# Reading the interface between a minibinder and inorganic diphosphatase

The target is inorganic diphosphatase from Thermaceae: MRAKMLVEWSLGTAERYSWDGERLVPKEPPWRPEWGLAPVNYGLIPGYHNPADHDTLDAIWAGREPVPVGSWLEGEVLGMIWVSDGDHKIILGHPQNLSDLDLGVLWQWFRKRQPRLASAEEAEAFVRSL

The starting minibinder is: GALEIVESMLRHLEEMERNKDKPSGEYVELLKKEVPALRKAAEKESPGIRFMIFFVISMFENAFAEGDPESLSDNRANIQANLRSLKKELEQ

Predicted complex (target, then binder):
């Protein structure tokens, strides 16, 4: 399954944005130190609504290179970080780039939400259910 | 192979939980040896399976480094859930 994501938070940056349906707007200052620098290129997949948080489906891009905020990325659904509150994160990218993700940092980011790495098959089933 | 190592890790985690009132460094030491064995076994697996293995390994390495008892307990249960998911994928 292929999907497109909009980058809201560029890998290694402190400046996080939110898509409001029309524009990317900065998250409210001050930026909170406990969020740190972005461990991945992070954003959303427009057109999919996650009922768990009544918001657009979130995505993590598999890659080592920072991608500017506002960029559009297209790739394969490679897996999903399942979390206990239902706000699951789709892993999107090219299969050969999965090893570019820092899994230790991702685990630490979600460690309080009982993270489970779900297969591409499970992730695709989840996306199709929305 | 990877499946046998995952099954062994699950058994050792279960034994550690069953014997938490009588601490056994033996099972911790066995798990510490099984992590690099699982990493090596991942070389023979598909990219998706390798990714799942490396995620579980990251959880183990983090759990071994943490000194917080609550985080260790949470890590153990979550590691078991991820090992069970990995086992299911390896059995296919």
């Amino acid at each position: 399954m292929r999907a497109k994501m909009l980058v809201e938070w560029s890998l290694g940056t402190a400046e996080r944005y939110s898509w409001d349906g029309e524009r990317l707007v900065p998250k409210e200052p001050p930026w909170r130190p406990e969020w740190g620098l972005a461990p991945v290129n992070y954003g959303l997949i427009p057109g999919y609504h996650n009922p768990a948080d009544h918001d657009t489906l979130d995505a993590i891009w598999a890659g080592r290179e920072p991608v500017p905020v506002g960029s559009w990325l297209e790739g394969e659904v490679l897996g999903m970080i399942w979390v206990s509150d239902g706000d699951h994160k789709i892993i999107l990218g090219h299969p050969q780039n999965l090893s570019d993700l820092d899994l230790g940092v991702l685990w630490q980011w979600f460690r309080k939400r009982q993270p489970r790495l779900a297969s591409a098959e499970e992730a695709e089933a989840f996306v199709r259910s929305l | 192979g990877a499946l046998e190592i995952v099954e062994s890790m699950l058994r050792h985690l279960e034994e550690m939980e069953r014997n938490k009132d009588k601490p056994s460094g033996e099972y911790v030491e066995l798990l510490k040896k099984e992590v690099p064995a699982l990493r090596k076994a991942a070389e023979k697996e598909s990219p998706g399976i390798r990714f799942m293995i490396f995620f579980v390994i990251s959880m183990f390495e983090n759990a071994f480094a943490e000194g917080d008892p609550e985080s260790l307990s949470d890590n153990r249960a979550n590691i078991q859930a991820n090992l069970r998911s990995l086992k299911k994928e390896l059995e296919q």

All structures and binding effects described here are computed, not measured.

## Binder helix 3 and the surface around target L103

Which word fits the F54L mutant: better, worse or tie? Better, and by a large predicted margin over the starting design. On binder helix 3, phenylalanine and leucine both only graze target L103, so the contacts do not explain the gain. This mutant becomes the parent, the design we build on and compare against.

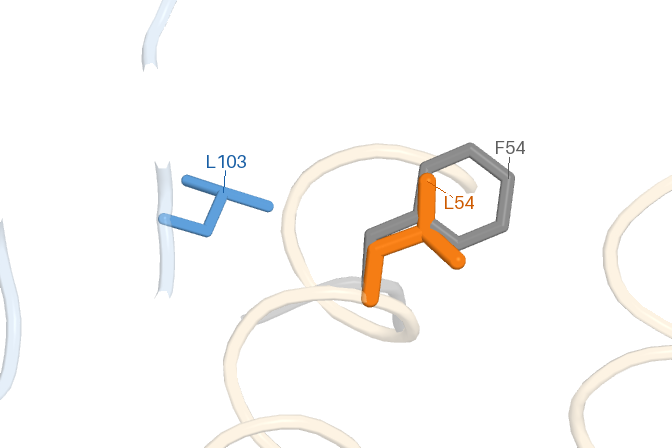
F54L beside target L103, with the old side chain in gray, the new one in orange and the target in blue. Here and below, any dashes link polar atoms that lie close in one sampled model; only those that persist from model to model count as bonds in the text.

If we make N62V, do we lose affinity? No, predicted affinity holds about level, and the parent stays. On helix 3, asparagine rests against target W107 and hydrogen-bonds to Q108, while valine lies against both. Binder N78 also trades its contacts with target Q114 and P115 for a bond to the R111 backbone. The gains and losses may cancel.

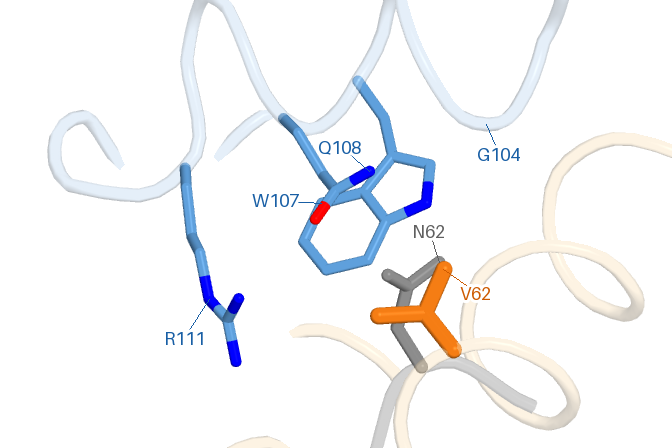
N62V with target G104, W107, Q108 and R111.

Does F51K improve, impair or maintain binding? It is predicted to impair it severely. The helix 3 phenylalanine nestles among target I91, L98, L101, L103 and L117, whereas the mutant cannot be placed reliably on the target. Burying a charged lysine among these hydrocarbon side chains is probably too costly.

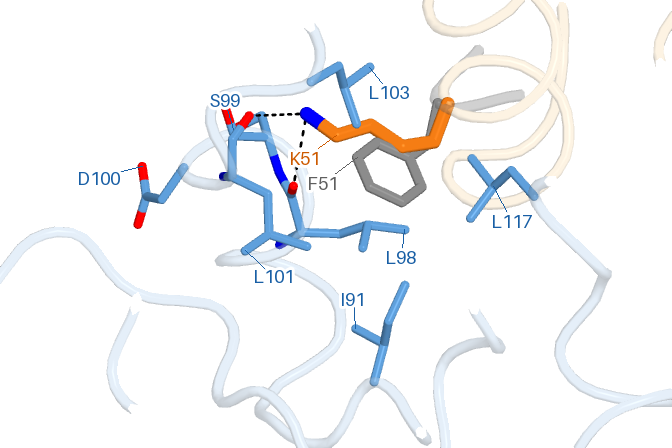
F51K among target I91, L98, L101, L103 and L117.

## The flanks at target P95 and R116, and the surface between

Would a mutant with P47R and A81Q bind less well than the parent? No, it is predicted to bind better, and both substitutions carry forward. On helix 3, proline only skims target L98, while arginine lies against target P95. On helix 4, glutamine settles against target R116, which alanine scarcely reaches. Longer side chains may help at either flank, but we cannot divide the credit.

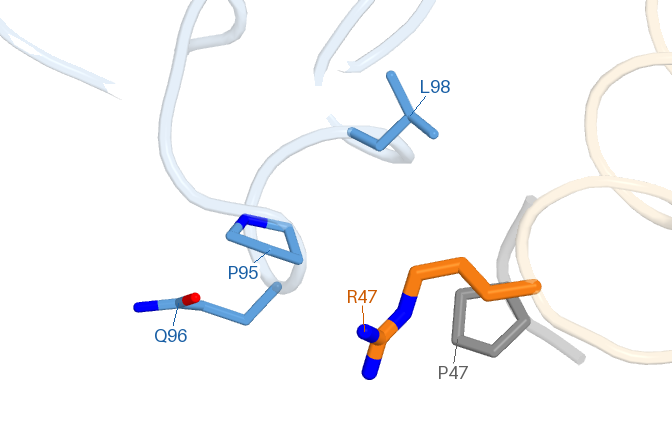
P47R near target P95, Q96 and L98.

Can anyone tell me whether F55L with S85T gains or loses affinity? It loses a great deal in the prediction. Binder F55, on helix 3, touches target L103, W107, P115 and L117, and binder S85, on helix 4, hydrogen-bonds to target R116. The mutant has no dependable bound arrangement. Leucine may underfill the ring's space, or threonine's extra methyl may crowd its site.

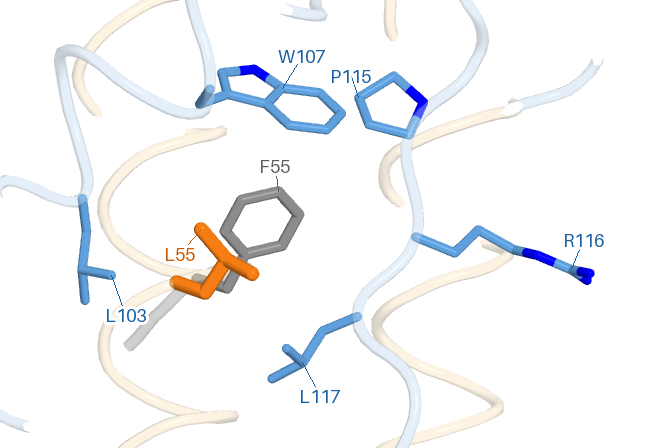
F55L with target L103, W107, P115, R116 and L117.

How would you call R47K with S58A: better, worse or tie? A predicted tie, so the parent stands. Lysine gives up arginine's contact with target P95 and just brushes Q96. Farther along helix 3, alanine meets target L103 as serine does, which suggests that the hydroxyl is dispensable.

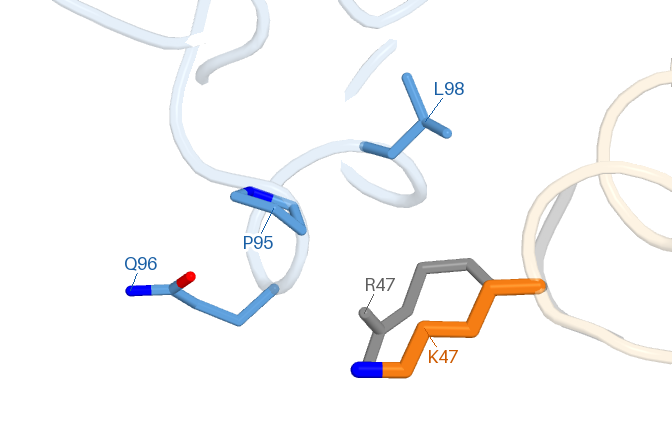
R47K near target P95, Q96 and L98.

If we make E66Q and S85E, does affinity fall? Yes, predicted affinity falls steeply, and no trustworthy complex emerges. In the parent, E66 on helix 3 forms a salt bridge with target R111, and S85 bonds to target R116. Glutamine lacks the charge for that bridge, while glutamate may be too long for serine's place despite the neighboring positive charge. Either could be responsible.

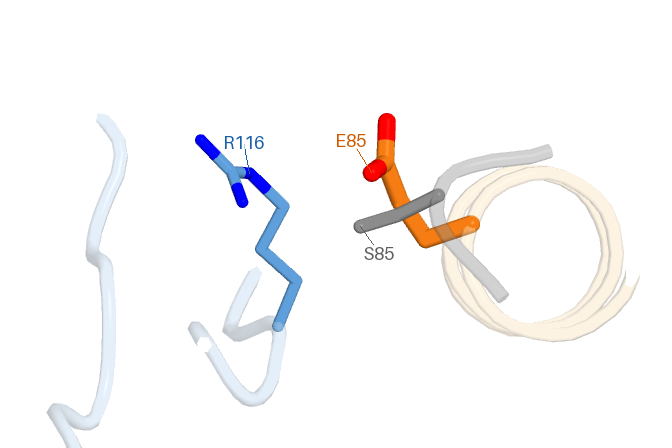
S85E beside target R116.

## Around target W107, and the binder's tail

What is your estimate for N62V with Q92K: improved, impaired or maintained binding? Improved, the prediction says, and this pair joins the parent. Valine replaces the hydrogen bond to target Q108 with close contact across G104, W107 and Q108. At the binder's tail, where glutamine has no steady partner, K92 forms a salt bridge with target E121. Binder R47 also gains target L98, and binder N75 bonds to target R111. Since N62V alone tied earlier, the salt bridge is a tempting explanation, but Q92K is not tested alone.

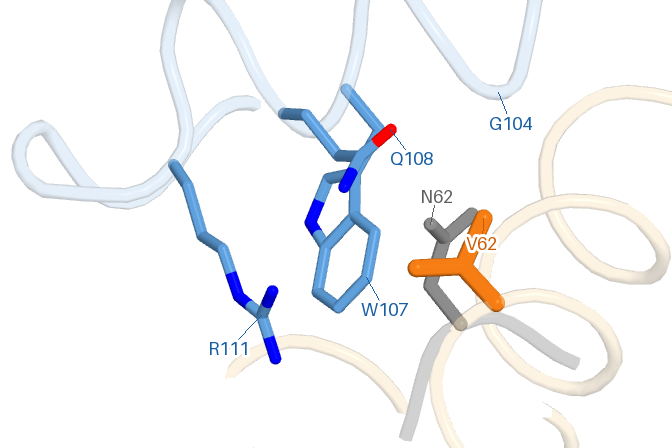
N62V facing target G104, W107, Q108 and R111.

Would F55W with V62L bind less well than the parent? No, about as well in the model, and neither is kept. Tryptophan retains phenylalanine's contacts and adds target L106 and P115. Leucine loses valine's contact with target Q108, and binder N75 loses its bond to target R111. There seems to be room for a larger ring, though the pair brings no net benefit.

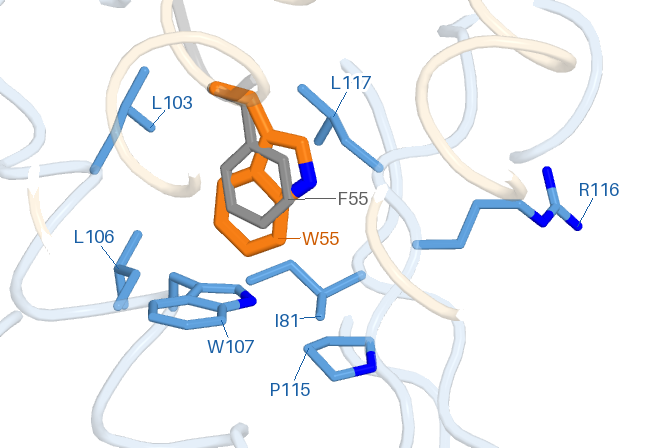
F55W among target I81, L103, L106, W107, P115 and L117.

Could you tell me whether F55W gains or loses affinity when paired with N82W? The pair is predicted to lose heavily, with no reliable placement on the target. Binder N82, on helix 4, hydrogen-bonds to the backbone of target P115 and L117. Its small amide can both donate and accept hydrogen bonds, which bulky tryptophan cannot mimic. Because F55W is tolerated in the previous mutant, suspicion falls on N82W.

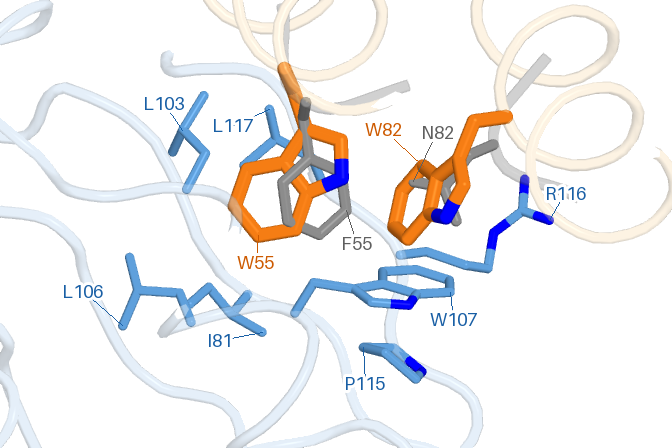
F55W and N82W with target L103, W107, P115, R116 and L117.

## Along the target from W107 to E122

Is N78D with S85D better, worse or a tie? Far worse, by prediction. On helix 4, N78 hydrogen-bonds to target W107 and the P115 backbone, whereas aspartate makes only glancing contacts. D85 gains a salt bridge with target R116, but binder K92 loses its bridge and binder N82 its contact with R116. Binder E89 exchanges one like-charged neighbor, target E121, for another, E122. Added negative charge may suit this stretch poorly, even with a new ion pair.

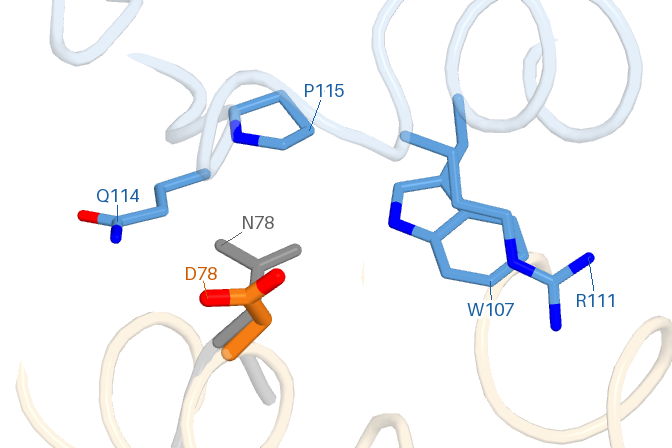
N78D with target W107, R111, Q114 and P115.

If we make A63V, do we lose affinity? No, we gain predicted affinity, and V63 enters the parent. Alanine at this helix 3 position has no lasting target contact, but valine reaches target W107, and binder F55 picks up target I81. The added methyl groups plausibly cover more of the tryptophan's broad ring.

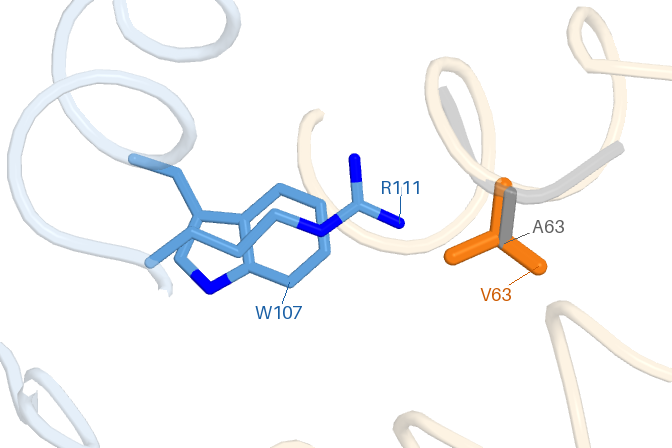
A63V beside target W107 and R111.

Do you expect N78Y with E89K to improve, impair or maintain binding? The computed result is a large impairment. Tyrosine keeps contact with target Q114 but loses asparagine's hydrogen bonds. Also on helix 4, lysine removes a negative charge near target E121 and bonds to target S119, yet binder K92 loses its salt bridge and binder F55 loses target I81. The bulky ring may shift the fit, though we cannot separate the substitutions.

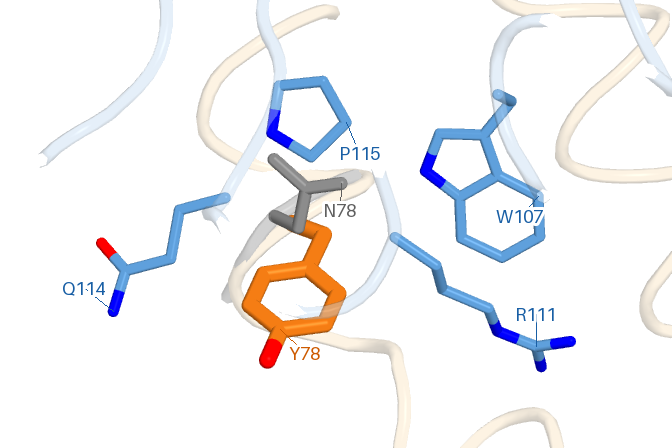
N78Y with target W107, R111, Q114 and P115.

Would the Q81L mutant bind less well than the parent? No, it is expected to bind about as well, so glutamine stays. Both side chains lean on target R116, suggesting that this contact does not need an amide.

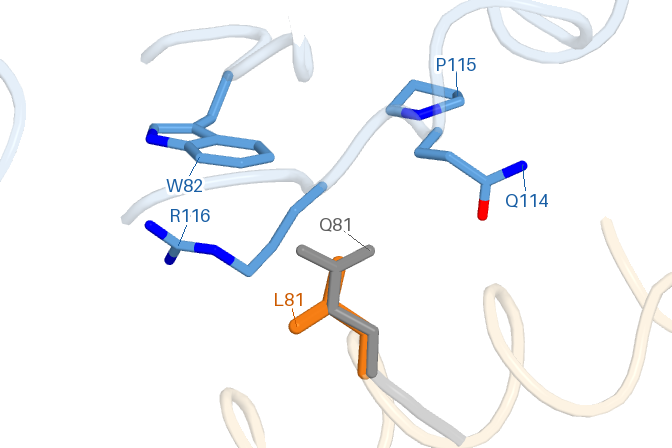
Q81L with target W82, Q114, P115 and R116.

Who can tell me whether V63I with N78S gains or loses affinity? Neither, in the prediction, and the parent is unchanged. Isoleucine meets target W107 as valine does. Serine hardly reaches asparagine's partners, and binder N75 loses its bond to target R111. Unless isoleucine compensates, the N78 hydrogen bonds are expendable, so their loss alone probably does not explain the aspartate and tyrosine mutants.

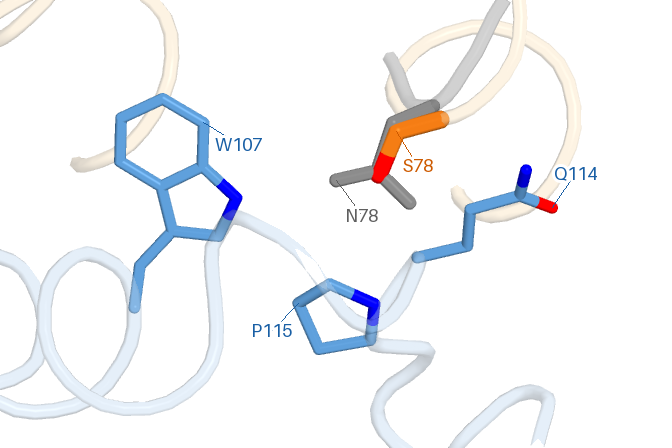
N78S near target W107, Q114 and P115.

## The target strand at R116 and the edge at P95

Where does Q81H with N82F belong: better, worse or tie? Much worse, as modelled, with no convincing bound structure. Both parent residues lie against target R116, and phenylalanine's side chain cannot supply the bonds that N82 makes to the target backbone. That is a plausible cause, although histidine may contribute.

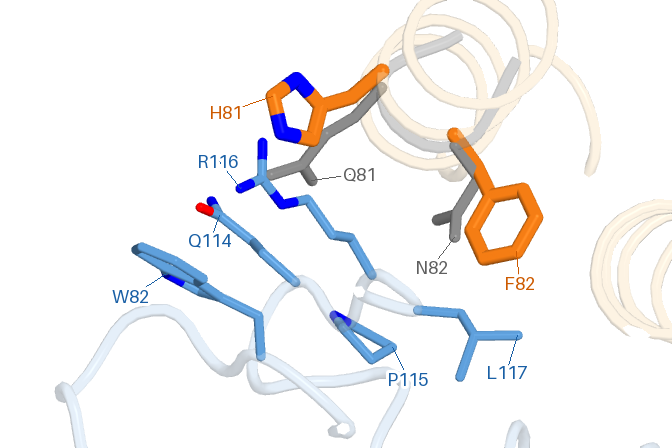
N82F and Q81H with target W82, Q114, P115, R116 and L117.

If we make R47Y, do we give up affinity? No, predicted affinity is about the same, and arginine remains. It rests on target P95 and L98, while tyrosine only skims those residues and Q96. Close contact at this edge appears to matter little.

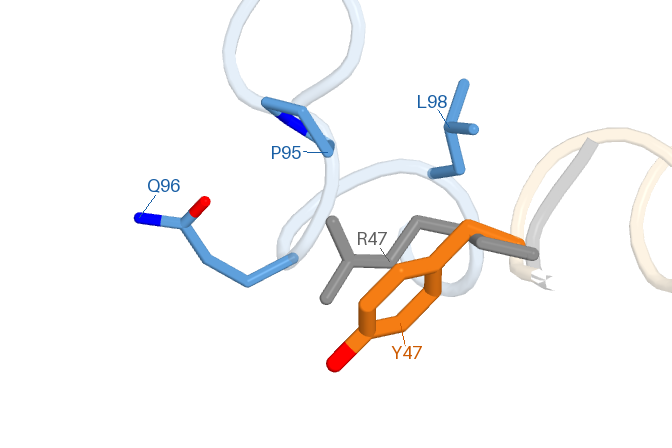
R47Y near target P95, Q96 and L98.

Would you estimate that F55L with N82L improves, impairs or maintains binding? It greatly impairs predicted binding, and the mutant's position on the target is uncertain. Binder F55 spans target I81, L103, W107 and L117, a surface that leucine may cover poorly. At binder position 82, leucine is near asparagine's size but cannot form its hydrogen bonds. Either loss could matter.

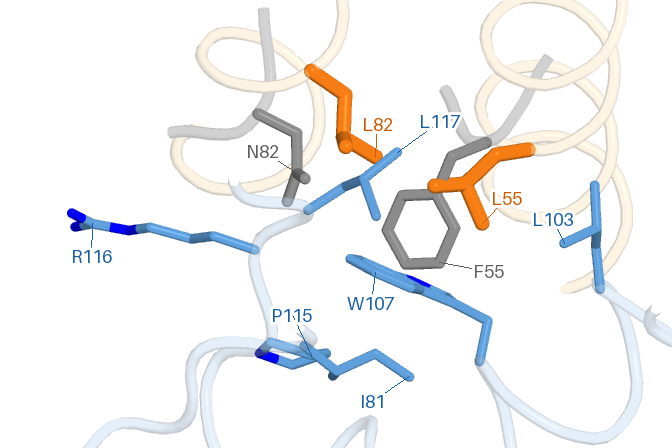
F55L and N82L with target I81, L103, W107, P115, R116 and L117.

## The whole interface

The best design carries P47R, F54L, N62V, A63V, A81Q and Q92K, and is predicted to bind far better than the start: GALEIVESMLRHLEEMERNKDKPSGEYVELLKKEVPALRKAAEKESRGIRFMILFVISMFEVVFAEGDPESLSDNRANIQQNLRSLKKELEK

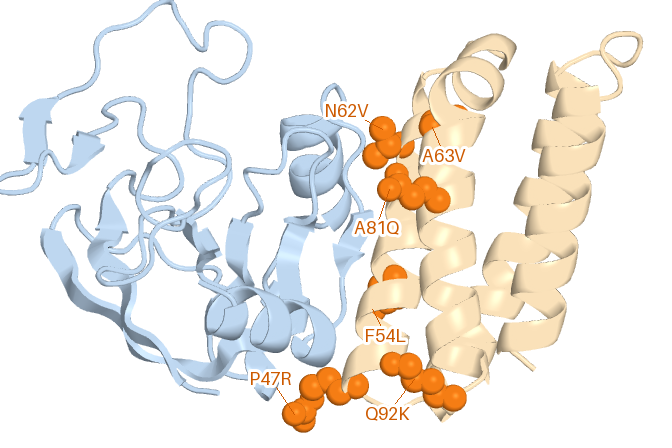
The final complex, with the target in pale blue, the binder in pale orange and side chains that differ from the start as orange spheres.

What does this target want from a binder? The predictions favor a nonpolar face on helix 3, with F51 in the target's leucine-rich patch, an aromatic ring at 55, and aliphatic side chains such as valine at 62 and 63 against target W107. They strongly prefer leucine to phenylalanine at binder position 54, for reasons the contacts leave open.

On helix 4, they favor N82 bonded to the target backbone and a small serine at 85 beside target R116, although both positions are changed only in double mutants. The favored design also pairs binder E66 with target R111 and binder K92 with target E121. Binder positions 47, 58 and 81 allow some variety.

The predictions argue against lysine at binder position 51. With the caution due to paired substitutions, they also disfavor leucine at 55, nonpolar replacements at 82, aspartate or tyrosine at 78, and acidic or branched side chains at 85.